The starting design is a 121-residue nanobody (VHH) that rests its CDR2 and CDR3 loops against strands and a neighbouring loop of its target, an HK97 gp10 family phage protein from the TACK group.

Target sequence: MSRLTEVLKLVREILGEHEPIIEVIEHSLRDDREYLNIKMTIERKNAVIMIREYVREGNIVAYGYYFRTAGHEEWWDNRPHHREVPTYPDHEHVDGKIEPLKGRSIEEFLRHLGELLEE

Starting nanobody: QVQLVESGGRLVQTGGSLRLSCAASGDTLSKYSVGWFRQAPGKEREFVAAIYQFRGGTYYADSVAGRFTISRDNAKNTVALQMNSLKPEDTAIYYCAAARMENIDELAEYWGQGTQVTVSS

In silico complex, binder last:
Amino acid sequence: MSRLTEVLKLVREILGEHEPIIEVIEHSLRDDREYLNIKMTIERKNAVIMIREYVREGNIVAYGYYFRTAGHEEWWDNRPHHREVPTYPDHEHVDGKIEPLKGRSIEEFLRHLGELLEE
Amino acid sequence: QVQLVESGGRLVQTGGSLRLSCAASGDTLSKYSVGWFRQAPGKEREFVAAIYQFRGGTYYADSVAGRFTISRDNAKNTVALQMNSLKPEDTAIYYCAAARMENIDELAEYWGQGTQVTVSS
Repeated sequence: MSRLTEVLKLVREILGEHEPIIEVIEHSLRDDREYLNIKMTIERKNAVIMIREYVREGNIVAYGYYFRTAGHEEWWDNRPHHREVPTYPDHEHVDGKIEPLKGRSIEEFLRHLGELLEE
Repeated sequence: QVQLVESGGRLVQTGGSLRLSCAASGDTLSKYSVGWFRQAPGKEREFVAAIYQFRGGTYYADSVAGRFTISRDNAKNTVALQMNSLKPEDTAIYYCAAARMENIDELAEYWGQGTQVTVSS
């Protein structure tokens, strides 16, 4: 099962009631590497979600999970430029601030979004 | 696939300025995070600057911050590095690299062949 398929299953299970419109911007599967870039929109909430993962040998080596609504923006990533946070390289950006990451998996991110979307 | 070609490297005096360009063919460079790296003789390659695909942020090594500016021109399919207040320590071969993710050093799919910058005393 590709990582893309796993991620789409989680989206359906966790956010399916919000009826996200899903667009696979890019999916590349080559040797032991997989790259995915998914955009999702939830129109009734004016929400945009972007999911990017780079997988090598079954391990998520790099990720970027993004969420935006009116008045709120956050993203979780493992970019190497924020060494001051305890979860380096894993960290989150919430409304212009860099915070220690609450979770590190796509499932945790999606469940977090499910909570935000119910507010 | 993507081919990256750097240009603009030359000999300049200390305190001078230089603009490097990284031109891409075979794909749209806006899909990639792009970084500049440099390697001086006898040293390991080091990060210089990056411009990210996601949200367009720019990042610089401490040694060049305030002196160098990275920029992207999607219409020309290029990324440039403006280098001001050059020092002899900036002497190196400069490479551009492109990756789908922001961890460019580790995950670059494409590298240019490099352009030599020499800063004389």

All structures and outcomes here come from computation rather than experiment. Residues are numbered sequentially along each chain, not by an antibody scheme.

In CDR2, Tyr52 and Tyr59 meet target His81, Phe54 lies against target Arg52 and Tyr66, and Arg55 pairs with target Glu73. In CDR3, Met101 and Leu107 cover a patch around target Tyr54, Glu102 pairs with target Arg52, and Arg100 reaches target Glu26 and Tyr35. Each mutant is made from, and compared with, the best nanobody so far, called the template.

## Mutant 1: R100L

Q: Should I expect R100L to boost binding?

A: Yes, a boost is predicted, and this mutant becomes the template. Leu100 gives up the salt bridge to target Glu26 but stays against target Tyr35, whose ring plausibly suits a nonpolar neighbour. Binder Lys31 takes over Glu26, and binder Glu109 gains a salt bridge to target Arg33 and a hydrogen bond to target Tyr54. These gains appear to outweigh binder Arg55 slipping off target Tyr66.

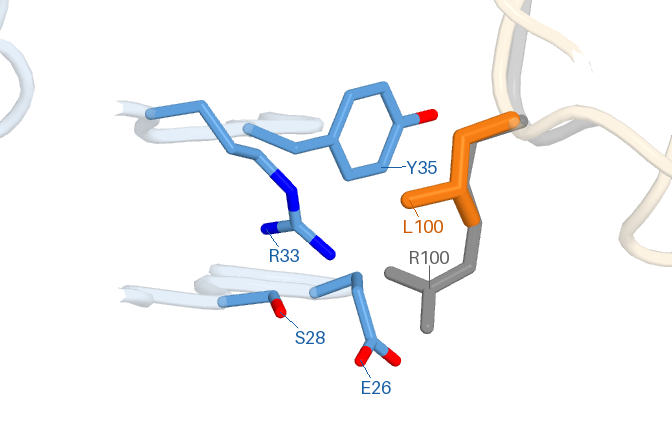
R100L beside target Glu26, Ser28, Arg33 and Tyr35, with the old side chain gray, the new one orange and target residues blue. Throughout, dashed lines are the polar contacts of just the one model drawn; the discussion ignores those that don't recur across predictions.

## Mutant 2: Y52R and L100N

Q: What happens to binding in the Y52R/L100N mutant?

A: It is predicted to fall steeply. In the template, Tyr52 lies against target Arg79 and His81, and Leu100 against target Tyr35. The mutant cannot be placed reliably, so its contacts are unknown. An arginine near target Arg79 may be repelled, but either mutation could be responsible.

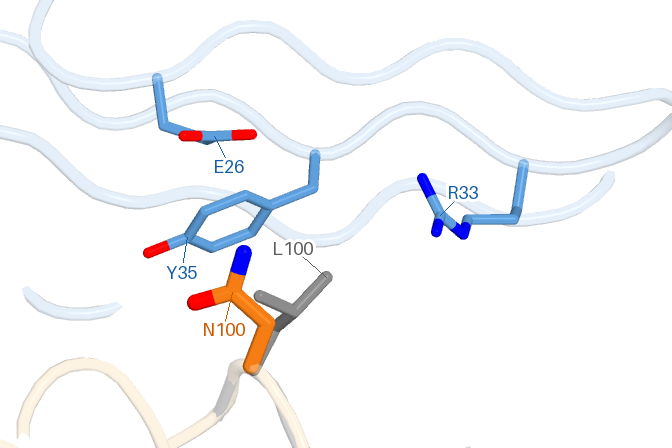
L100N overlaid on the template's pose, near target Glu26, Arg33 and Tyr35.

## Mutant 3: Y52P and L100S

Q: Does Y52P/L100S weaken or strengthen association with the target?

A: It weakens the predicted association greatly, and no dependable binding mode emerges. Proline removes the aromatic ring beside target His81 and may bend CDR2, while serine offers target Tyr35 little surface. The two effects cannot be separated.

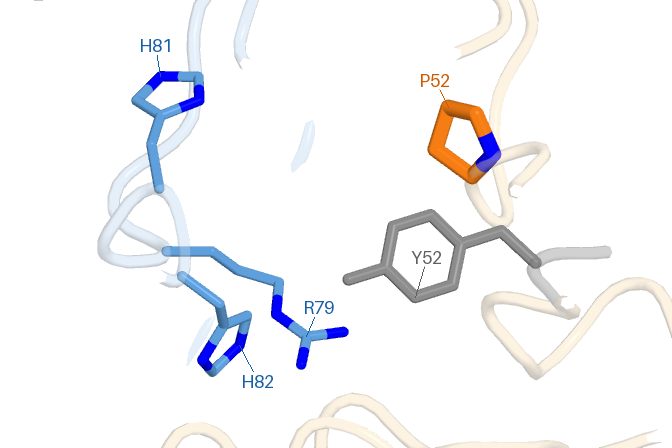
Y52P with target Arg79, His81 and His82.

## Mutant 4: Y52R and E109S

Q: Claim: Y52R/E109S is a better binder than the template. Agree or disagree?

A: Disagree; it is predicted to bind far worse, with no clear placement. The template's Glu109 forms salt bridges with target Arg30 and Arg33 and a hydrogen bond with target Tyr54. A short, neutral serine is unlikely to replace that network, although Y52R may also contribute to the loss.

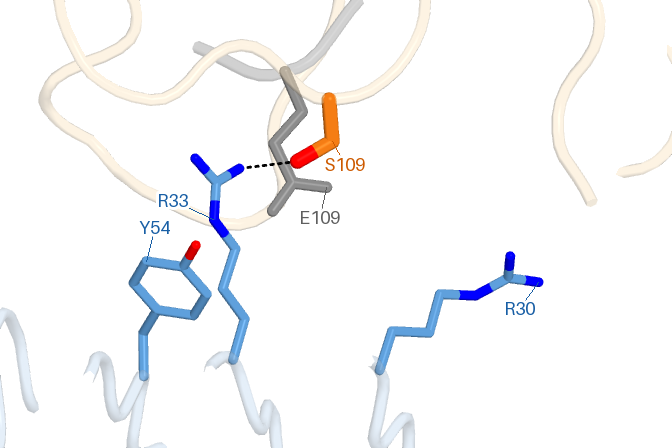
E109S with target Arg30, Arg33 and Tyr54.

## Mutant 5: F54G

Q: Statement: F54G would impair recognition of the target. True?

A: True, predicted recognition is severely impaired, and the complex is left uncertain. The template's Phe54 sits against target Arg52, Tyr66 and Trp75, natural partners for an aromatic ring. Glycine removes the ring and makes the backbone more flexible, and both effects may matter.

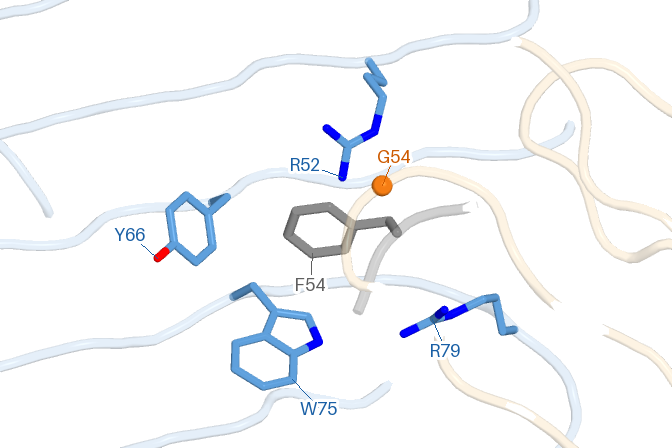
F54G among target Arg52, Tyr66, Trp75 and Arg79.

## Mutant 6: L107F and Y110F

Q: Should I expect L107F with Y110F to boost binding?

A: No, expect a large decline. The template's Leu107 fits against target Tyr54 and Val61, where phenylalanine may be too bulky. Its Tyr110 hydrogen-bonds to target Arg30, a link that losing the hydroxyl could break. Without a trustworthy model of the mutant complex, both explanations remain open.

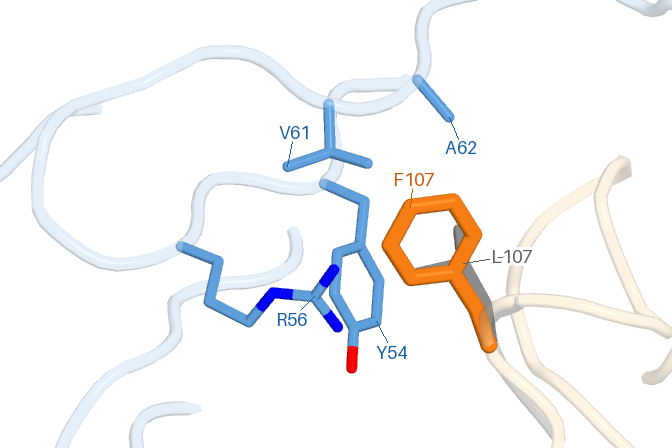
L107F overlaid on the template's pose, near target Tyr54, Arg56, Val61 and Ala62.

## Mutant 7: Y59F and L100Y

Q: What happens to binding in the Y59F/L100Y mutant?

A: It is predicted to go up, and both mutations enter the template. Phe59 keeps the contact with target His81, so that contact seems not to need a hydroxyl. Tyr100 holds on to target Tyr35 and also reaches target Ser28. The broader ring may explain the gain, but neither mutation is tested alone.

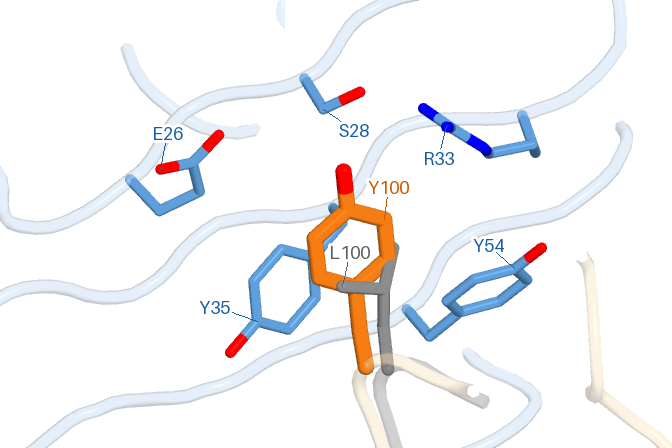
L100Y with target Glu26, Ser28, Arg33, Tyr35 and Tyr54.

## Mutant 8: Y100F and M101Y

Q: Does Y100F/M101Y weaken or strengthen association with the target?

A: It is computed to weaken it sharply, leaving no convincing arrangement. The template's flexible Met101 nestles among target Tyr35, Arg52, Tyr54, Ala62 and Tyr63, where a rigid ring may not fit. Binder position 100 loses its hydroxyl at the same time, so the cause is not isolated.

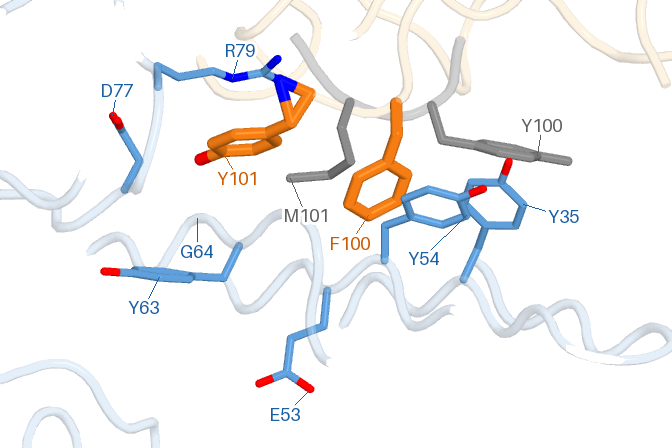
M101Y and Y100F, with target residues including Tyr35, Tyr54, Tyr63 and Arg79.

## Mutant 9: K31S and Y100E

Q: Claim: K31S/Y100E binds better than the template. Agree or disagree?

A: Disagree; predicted binding is far worse, and the mutant has no reliable position on the target. K31S removes the charge that pairs with target Glu26. Y100E replaces the ring on target Ser28 and Tyr35 with a negative charge, which the same glutamate may repel.

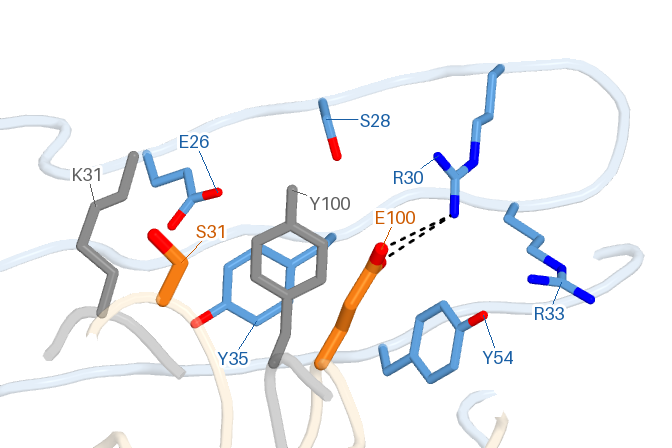
Y100E and K31S, with target residues including Glu26, Ser28 and Tyr35.

## Mutant 10: R55Y and Y100W

Q: Statement: R55Y with Y100W would impair recognition. True?

A: True, a severe impairment is predicted. The template's Arg55 pairs with target Glu73 and leans on target Trp75, and tyrosine cannot supply its charge. Tryptophan may also be too large beside target Ser28 and Tyr35. The modelled complex is too uncertain to settle which matters.

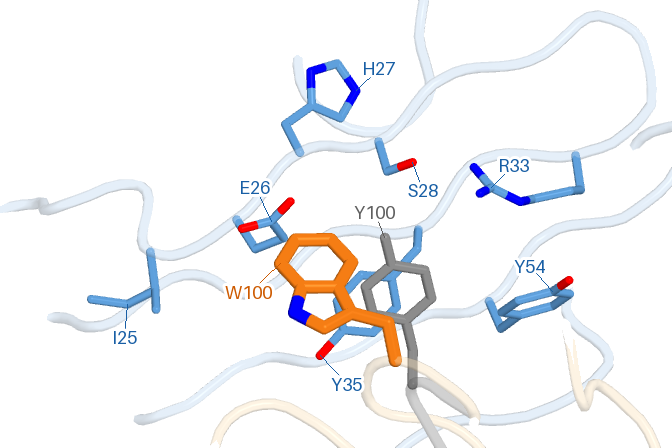
Y100W overlaid on the template's pose, with target residues including Glu26, Ser28, Tyr35 and Tyr54.

## Mutant 11: N103G

Q: Should I expect N103G to boost binding?

A: No, expect a steep decline, with no well-defined complex. Binder Asn103 only brushes target Val61, Ala62, Asn78, Arg79 and Pro80, so its contacts do not explain the result. It may instead support a CDR3 shape that glycine loosens.

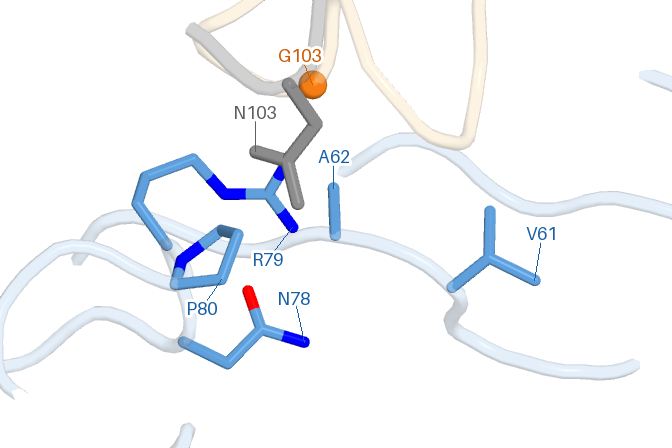
N103G near target Val61, Ala62, Asn78, Arg79 and Pro80.

## Mutant 12: R55Q and Y100R

Q: What happens to binding in the R55Q/Y100R mutant?

A: It is predicted to drop a long way. Gln55 loses the salt bridge to target Glu73 and the packing against target Trp75. Arg100 leaves target Ser28, but keeps target Tyr35, pairs with target Glu26 and makes a backbone hydrogen bond to target Arg52. Meanwhile, binder Glu109 lets go of target Arg33 and Tyr54. Those partners appear when R100L removes the arginine, which suggests that Arg100 interferes with the Glu109 network.

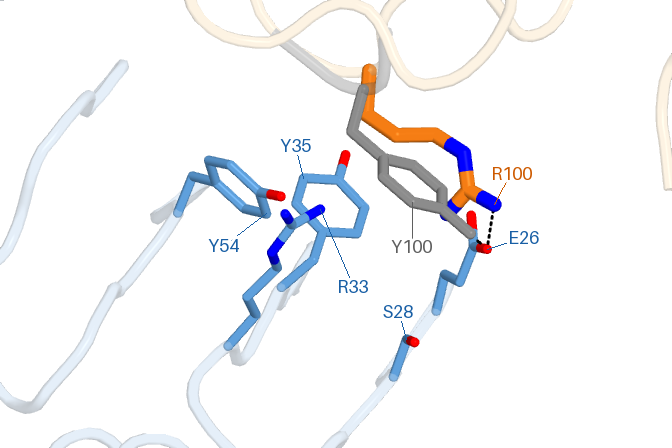
Y100R with target Glu26, Ser28, Arg33, Tyr35 and Tyr54.

## Mutant 13: Y32F and D105E

Q: Does Y32F/D105E weaken or strengthen association with the target?

A: It strengthens the predicted association, and both mutations join the template. Neither position touches the target consistently, before or after, so the contacts offer no explanation. An indirect effect on loop shape is possible from either one.

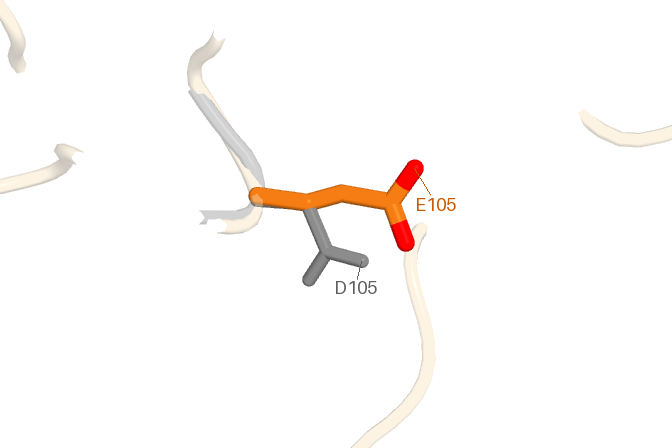
D105E, with no target residue close enough to be drawn.

## Mutant 14: K31R and E106R

Q: Claim: K31R/E106R is a better binder than the template. Agree or disagree?

A: Disagree; it is expected to bind worse. Arg31 preserves the salt bridge to target Glu26, but binder Tyr100 loses touch with target Ser28. Binder position 106 only grazes target Arg56 in either form, although reversing its charge could introduce repulsion. Either mutation may account for the decline.

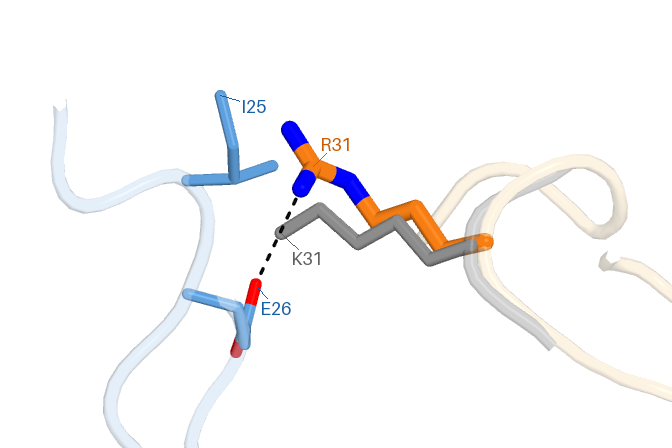
K31R beside target Ile25 and Glu26.

## Mutant 15: E106D

Q: Statement: E106D would impair recognition. True?

A: Not true; predicted recognition stays about steady, and the template keeps Glu106. Both acidic side chains make only glancing contact with target Arg56, so shortening this one while keeping its charge seems to matter little.

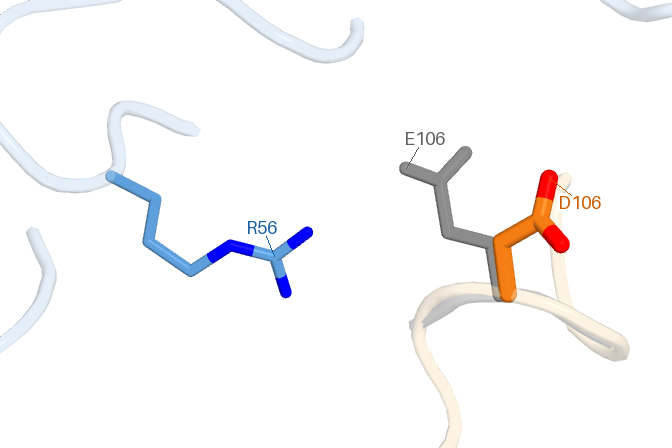
E106D beside target Arg56.

## Mutant 16: F59L and N103R

Q: Should I expect F59L with N103R to boost binding?

A: No, expect a large decline. Leu59 loses the contact that phenylalanine makes with target His81 and scarcely reaches target His82. Arg103 trades asparagine's light contacts for a hydrogen bond to the backbone of target Val61. That bond apparently cannot offset the lost ring, the added bulk and charge in CDR3, or both.

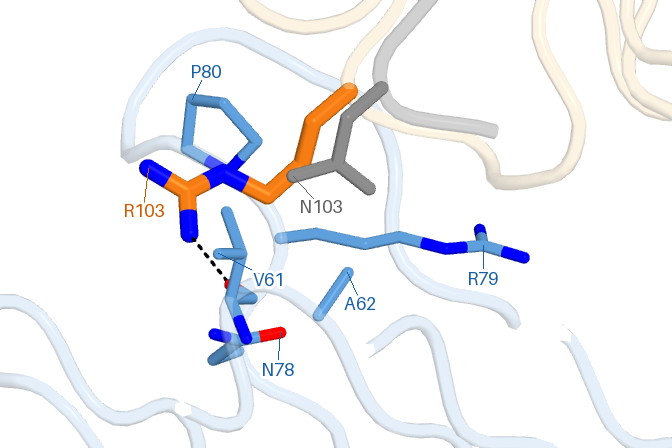
N103R near target Val61, Ala62, Asn78, Arg79 and Pro80.

## Mutant 17: Y100N

Q: What happens to binding in the Y100N mutant?

A: It is predicted to go down sharply. In this template, Tyr100 spans target Ser28, Tyr35 and Tyr54, whereas Asn100 keeps only Tyr35. Binder Glu109 also loses its hydrogen bond to target Tyr54. A small polar side chain probably covers too little of this aromatic surface.

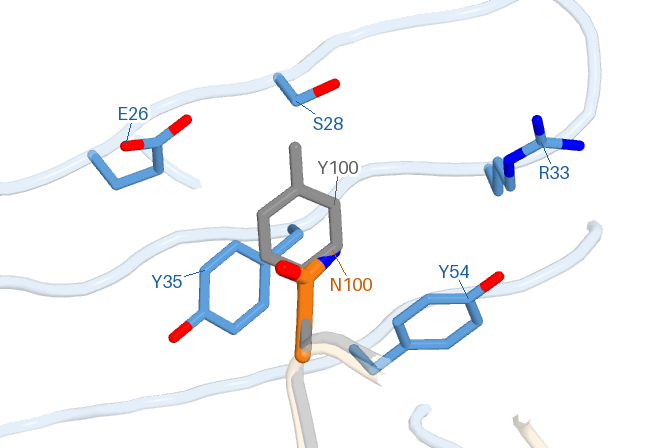
Y100N with target Glu26, Ser28, Arg33, Tyr35 and Tyr54.

## What this target wants

The best design overall is mutant 13, which differs from the start by Y32F, Y59F, R100Y and D105E. It is predicted to bind far better than the starting nanobody, and its interface is modelled with moderate confidence.

Final nanobody: QVQLVESGGRLVQTGGSLRLSCAASGDTLSKFSVGWFRQAPGKEREFVAAIYQFRGGTFYADSVAGRFTISRDNAKNTVALQMNSLKPEDTAIYYCAAAYMENIEELAEYWGQGTQVTVSS

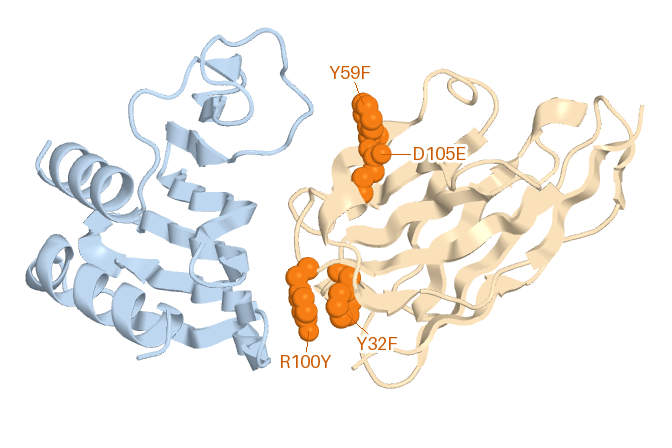
The final complex, with the target pale blue, the binder pale orange and the side chains changed by Y32F, Y59F, R100Y and D105E as orange spheres.

The predictions favor uncharged packing side chains in CDR3, over the patch around target Tyr35 and Tyr54: tyrosine at binder position 100, flexible methionine at 101 and leucine at 107. In CDR2 they favor aromatic rings, with Phe54 against target Arg52, Tyr66 and Trp75, and Tyr52 and Phe59 against target His81. Complementary charges surround this packing. Binder Lys31 pairs with target Glu26, binder Arg55 with target Glu73, binder Glu102 with target Arg52, and binder Glu109 with target Arg30 and Arg33.

Single mutations give the clearest predicted warnings: avoid glycine at binder positions 54 and 103, and asparagine or arginine at 100, even though arginine offers a salt bridge. Paired mutations argue more tentatively against removing the rings at 52 and 59, enlarging 101 or 107, and neutralizing the charges at 31, 55 and 109.